Scientist: The target is sporulation protein YabP from Eubacteriales: MTEEKNTNRLPHQIILDNRKNLSVSGVENIESFDDNTIILITSMGELTIRGTELHITKSNVETGELIMDGSITDLIYTERVPKKETSGKLFGRLFGA

The starting design is an 83-residue minibinder: MTEDEVRAIAREALVEEVPDAEAFLEGEVTYKHYPFENDLGSGWAYVFRFGPTESDEYVNIAVFISDDGDVLEVLASRLRRPQ

Where do they meet?

Colleague: The binder's strands and loops cover the target's Ile30 to Asp35 and His55 to Ser59, both mostly strand. Other binder residues touch a hydrophobic stretch near the target's C-terminus, including Phe91, Leu94 and Phe95. All structures and binding effects here are computed, not measured.

Scientist: Taking that binder as the parent sequence, what do the mutations D20E and K32L do?

Colleague: This candidate is expected to be a much weaker binder. In the parent, Asp20 rests against target Phe91, while Lys32 forms a salt bridge with target Asp35 and a hydrogen bond with His55. Leucine can make neither polar interaction, which may matter, but the candidate has no reliable pose to inspect.

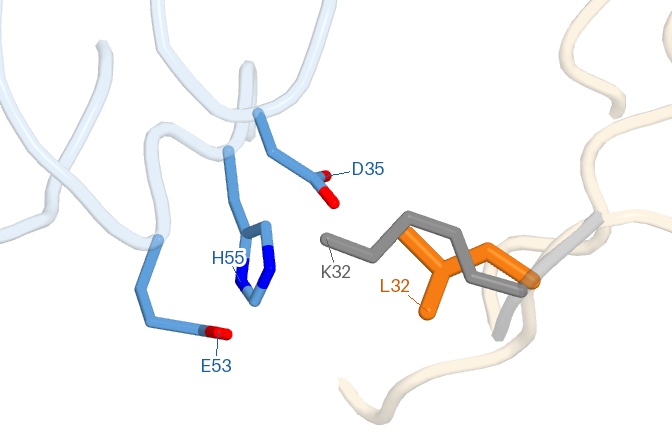
K32L is overlaid on the parent pose near target Asp35 and His55, with the old side chain gray, the new one orange and target residues blue. Only one of the repeated predictions is pictured each time, with dashes for its possible hydrogen bonds; some don't hold up in repeat predictions, and the text doesn't count them.

Scientist: What about A21Y with Y34V?

Colleague: The pair is computed to be strongly unfavorable, and its placement is uncertain. Binder Ala21 originally touches target Phe91, where tyrosine may be too bulky. Binder Tyr34 lies against target His55 and Ile56 and hydrogen-bonds to the Ile56 backbone, which valine probably cannot reach.

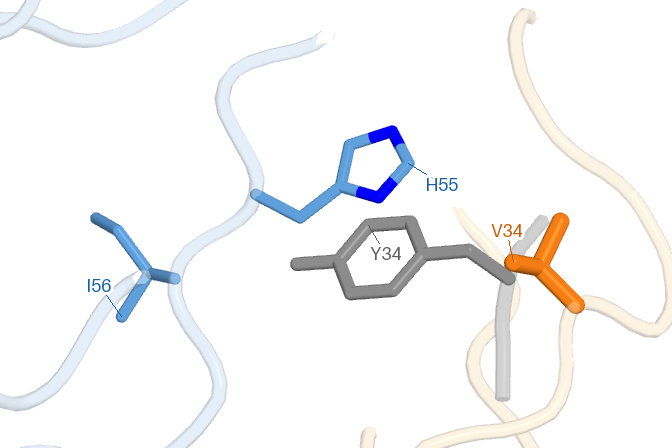
Y34V is overlaid on the parent pose beside target His55 and Ile56.

Scientist: And D20Y with R78L?

Colleague: Much weaker binding is expected, with no dependable pose. Binder Arg78 makes backbone hydrogen bonds to target Glu31 and Ser32, plus a salt bridge to Glu31. Leucine could keep the backbone bonds but lacks the charge. Tyrosine at binder position 20 might also crowd target Phe91.

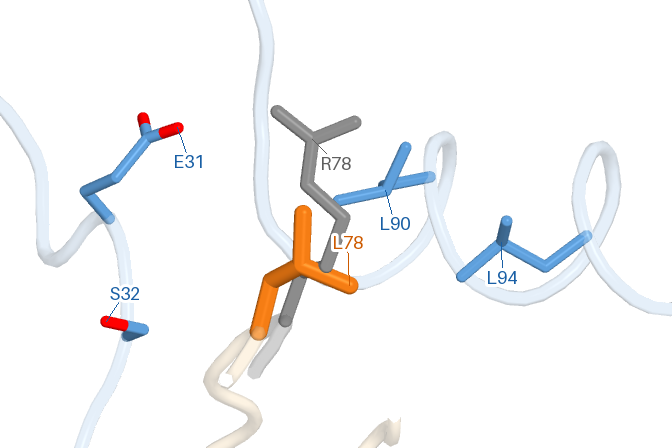
R78L is overlaid on the parent pose among target Glu31, Ser32, Leu90 and Leu94.

Scientist: How do F36Q and N60I fare?

Colleague: They are computed to be highly unfavorable. The parent's Phe36 leans on target Thr57, and its Asn60 both touches target Phe33 and hydrogen-bonds to that backbone. Losing an aromatic surface and an amide could loosen both halves of the site, though the new contacts are unresolved.

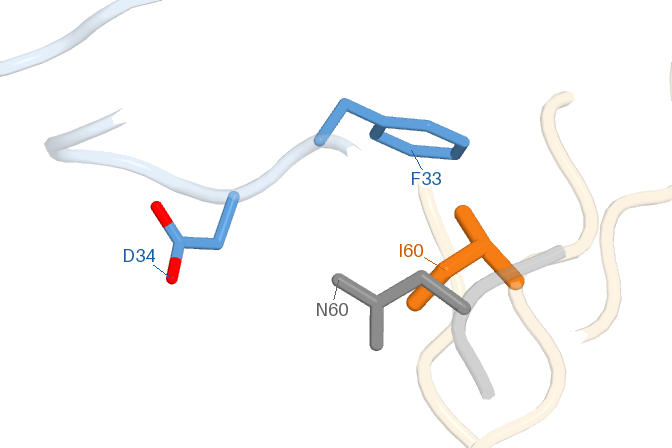
N60I is overlaid on the parent pose near target Phe33 and Asp34.

Scientist: What happens with D20I and F64N?

Colleague: That is expected to be a far weaker binder, without a settled placement. Binder Phe64 covers target Ile56 and Thr57, and small, polar asparagine is probably a poor substitute. The mutation beside target Phe91 may contribute too.

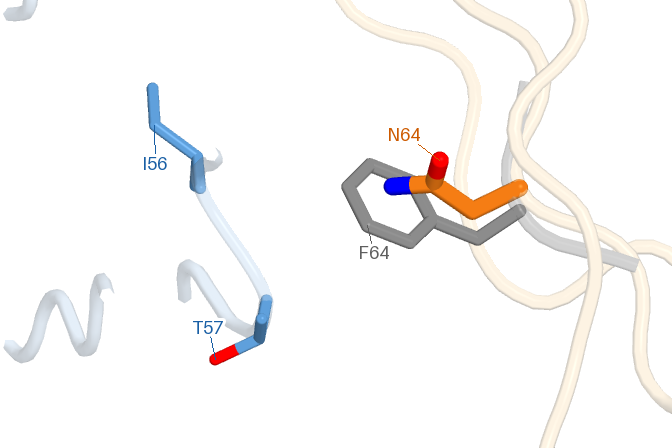
F64N is overlaid on the parent pose beside target Ile56 and Thr57.

Scientist: Suppose the mutations are V18A and Y34T.

Colleague: The computed effect is very unfavorable, and no clear pose emerges. Alanine offers target Phe91 less surface than binder Val18 does. Threonine keeps a hydroxyl but, like valine, is much shorter than tyrosine. Reach toward target Ile56 may matter, although neither Tyr34 replacement comes alone.

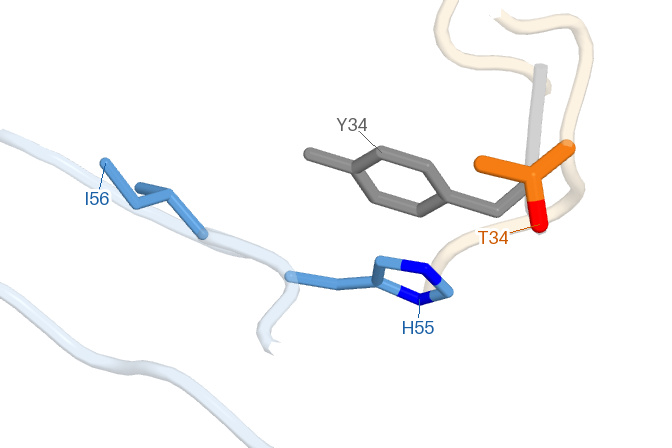
Y34T is overlaid on the parent pose next to target His55 and Ile56.

Scientist: What about F36N and N38Y?

Colleague: This candidate is expected to bind much more weakly. In the parent's loop, Phe36 touches target Thr57, while Asn38 bonds to the Thr57 backbone and contacts target Lys58. The order of aromatic and amide side chains plausibly matters, but the candidate cannot be placed reliably.

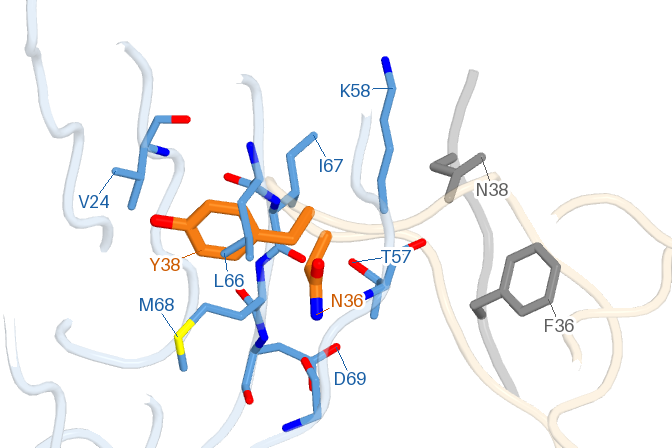
N38Y and F36N are overlaid on the parent pose around target His55, Thr57 and Lys58.

Scientist: And E17Y with E73D?

Colleague: This is expected to be a stronger binder, and it becomes the parent sequence. Binder Glu17 has no stable contact, whereas Tyr17 meets target Leu94. Binder Glu73 hydrogen-bonds to target Ser59, whereas Asp73 forms a salt bridge with target Arg93. The binder moves, and its Val18, Asp20 and Ala21 leave target Phe91. The new packing and charge pair may outweigh those losses, but neither mutation can be credited alone.

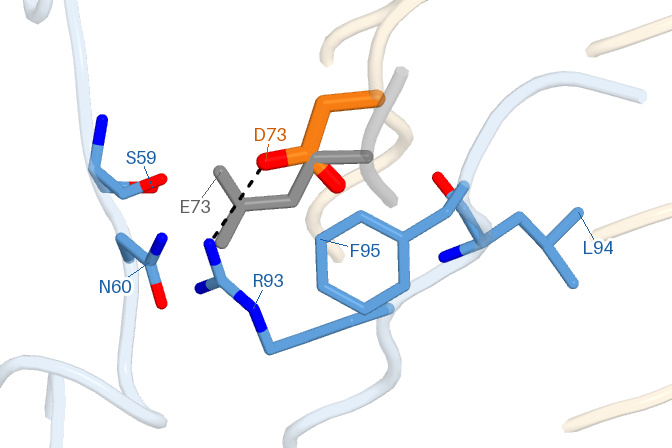
E73D is shown with target Ser59, Arg93 and Leu94.

Scientist: From that parent, what do F64Y and S77A do?

Colleague: They are computed to be unfavorable. Binder position 64 only grazes target Ile56 with either ring. Binder Ala77 keeps serine's packing against target Ser32 and Phe33 but loses its hydrogen bond to the Phe33 backbone. Binder Lys32 also stops packing against target His55, and either loss could contribute.

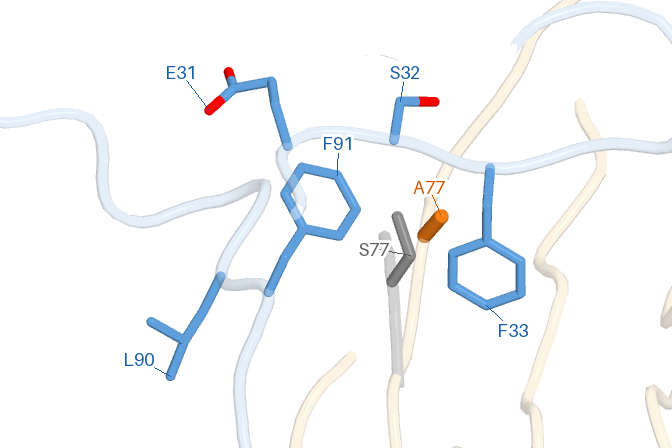
S77A is shown beside target Glu31, Ser32 and Phe33.

Scientist: What if F64Y comes with I9L?

Colleague: A much weaker binder is expected, with no trustworthy pose. The parent's Ile9 has no persistent target contact and its Phe64 only brushes target Ile56, so the contacts explain little. Both candidates carrying Tyr64 lose ground, which casts suspicion on the added hydroxyl without isolating it.

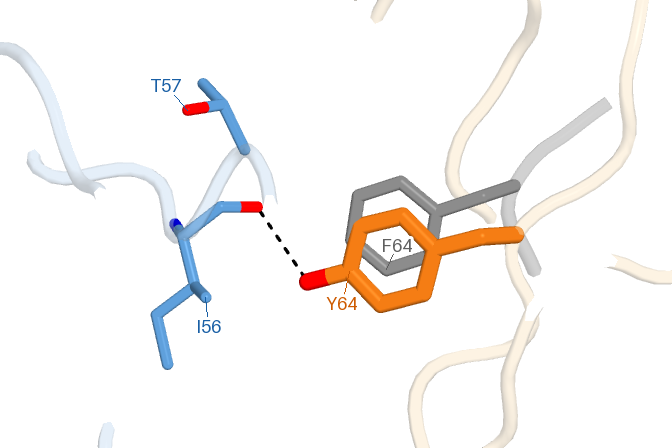
F64Y is shown near target Ile56 and Thr57.

Scientist: How about A45I with S77A?

Colleague: That combination is computed to be strongly unfavorable. Binder Ile45 reaches target Thr57, where alanine makes no regular contact, and Ala77 again lacks the bond to target Phe33. The binder shifts, so the added bulk may displace it rather than fill a gap.

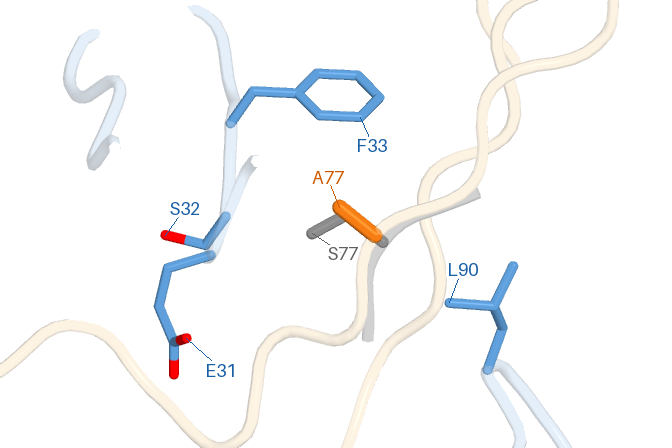
S77A is shown with target Ser32, Phe33 and Leu90.

Scientist: And L72K with L75F?

Colleague: Binding is expected to be far weaker, and the arrangement is uncertain. Binder Leu72 has no consistent partner, but Leu75 sits against target Phe33 and Arg93. A rigid ring may fit that space badly despite being hydrophobic, and the new lysine's effect is unknown.

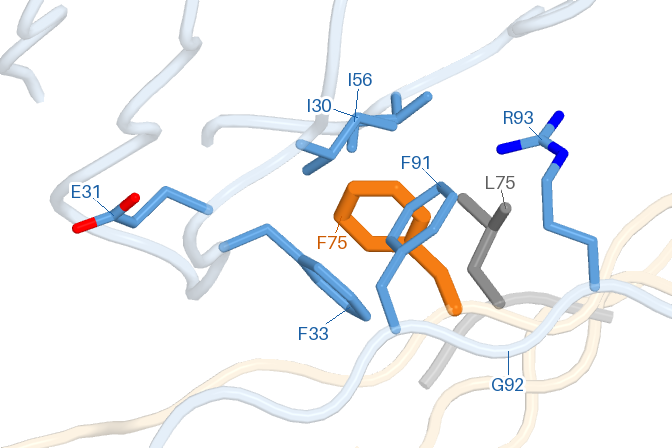
L75F is overlaid on the parent pose among target Ile30, Phe33, Ile56 and Arg93.

Scientist: What comes of N60L and A76F?

Colleague: They are computed to be very unfavorable. Binder Leu60 still touches target Phe33 but loses asparagine's bond to its backbone, a bond isoleucine cannot make either. Binder Ala76 skims target Phe33, Phe91 and Gly92, while Phe76, in a shifted pose, merely skims Ile30 and Leu90. The larger ring seems to offer little compensation.

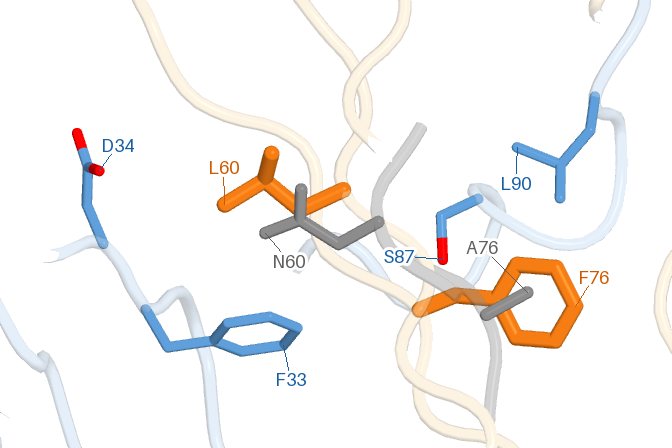
A76F and N60L are shown near target Phe33 and Leu90, with the parent overlaid on the new pose.

Scientist: What about N38T and V47F?

Colleague: This candidate is expected to be a much weaker binder. Binder Asn38 has no stable contact in this parent, and Thr38 just brushes target Ser59. Binder Phe47 presses against target Phe33, which valine hardly reaches. These added contacts do not explain the result.

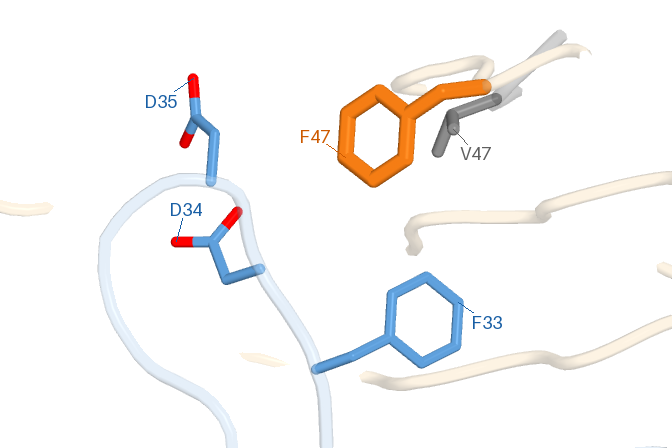
V47F is shown beside target Phe33, Asp34 and Asp35.

Scientist: And S42E with S77A?

Colleague: The pair is computed to be strongly favorable and is carried into the parent sequence. Neither serine nor glutamate at binder position 42 holds a target contact, and Ala77 stays against target Ser32 and Phe33 without serine's hydrogen bond. Elsewhere, binder Asp39 gains a salt bridge to target Lys58, and binder Arg80 gains one to target Glu31 plus a backbone hydrogen bond to Ser32. Binder Lys32 releases target His55. The gains may explain the improvement, though how the mutations produce them is unclear. S77A also appears in unfavorable candidates, so its companion seems to matter.

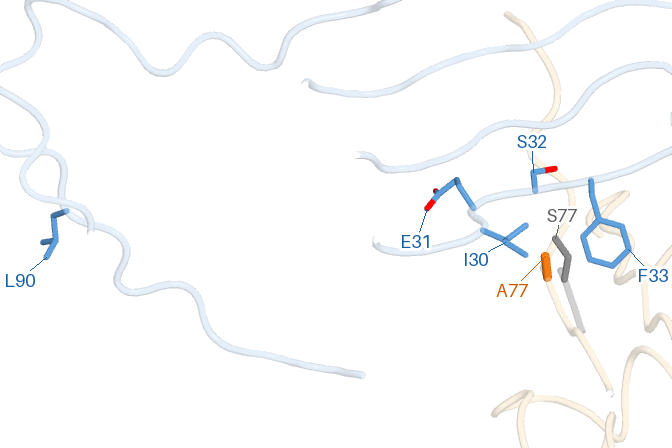
S77A is shown among target Ile30, Glu31, Ser32 and Phe33.

Scientist: On this parent, what do A76G and R78V do?

Colleague: They are expected to weaken binding greatly. Before and after, binder position 76 lightly touches target Phe33, and position 78 lightly touches target Glu31. However, the binder moves, and its Arg80 loses target Glu31, Ser32 and Ile39. Glycine's flexibility or the lost arginine may unsettle the strand leading to Arg80.

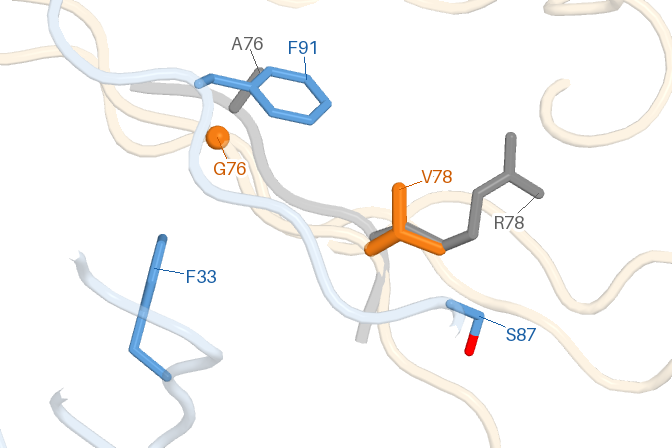
R78V and A76G are shown near target Phe33, Ser87 and Phe91, with the parent overlaid on the new pose.

Scientist: How do D39S and I61R compare?

Colleague: The computed outcome is highly unfavorable. Binder Ser39 gives up the salt bridge to target Lys58 and only grazes target Ser59 and Val61. Binder Arg61, like isoleucine, scarcely meets target Phe33. In the altered pose, binder Lys32 regains target His55, but binder Asn38 loses target Thr57 and Lys58, and binder Phe64 loses target Ile56. The missing charge pair may free the loop, or arginine may disturb its own strand.

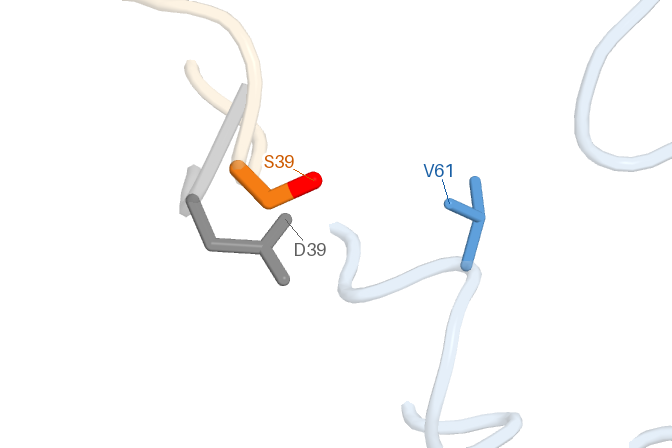
D39S is shown near target Val61, with the parent overlaid on the new pose.

Scientist: What about V47E with L79Y?

Colleague: That is expected to be a far weaker binder. Binder Glu47 meets target Phe33 more fully than valine does, but brings negative charge near target Asp35, probably causing repulsion. Binder Tyr79, like leucine, makes only glancing contacts around target Asp34. The pose changes, and binder Tyr34 and Asn38 lose their bonds to the target backbone at Ile56 and Thr57.

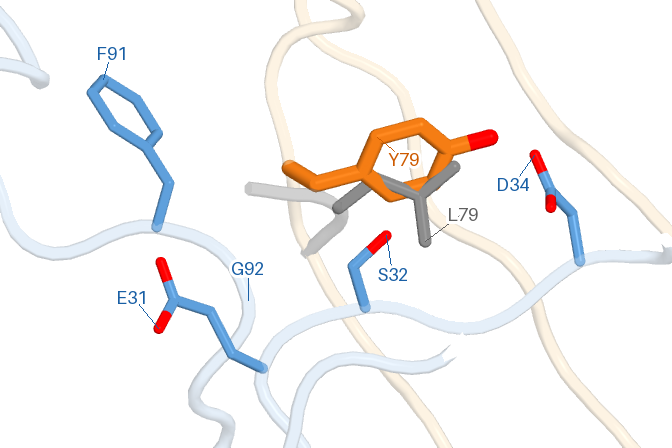
L79Y is shown near target Glu31, Ser32 and Asp34, with the parent overlaid on the new pose.

Scientist: Which design is best overall?

Colleague: The one carrying E17Y, S42E, E73D and S77A is expected to be a much stronger binder than the start, and its interface is confidently predicted. Its sequence is: MTEDEVRAIAREALVEYVPDAEAFLEGEVTYKHYPFENDLGEGWAYVFRFGPTESDEYVNIAVFISDDGDVLDVLAARLRRPQ

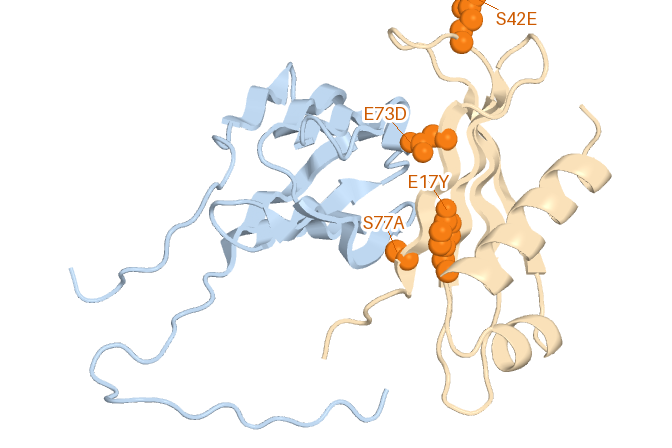
The whole final complex shows the target in pale blue and the binder in pale orange, with side chains that differ from the start as orange spheres.

Scientist: What does this target want from a binder?

Colleague: The predictions favor close packing over target Phe33 and Ile56, supplied by the binder's small Ala62 and Ala77 and larger, hydrophobic Leu75 and Phe64, with its aromatic Phe36 on target Thr57. They also favor side chains that can hydrogen-bond to the target's backbone: binder Tyr34, Asn38 and Asn60 reach target Ile56, Thr57 and Phe33, respectively.

Complementary charges surround these contacts. Binder Lys32 pairs with target Asp35, binder Arg49 with target Asp34, binder Arg80 with target Glu31 and Glu46, and binder Asp39 with target Lys58.

The predictions argue against shortening binder Tyr34, removing the amide at 60, adding bulk at 45, 47, 75 or 76, making 64 more polar, or placing an acid near target Asp35. Every candidate changes a pair of residues, so each of these preferences remains an inference.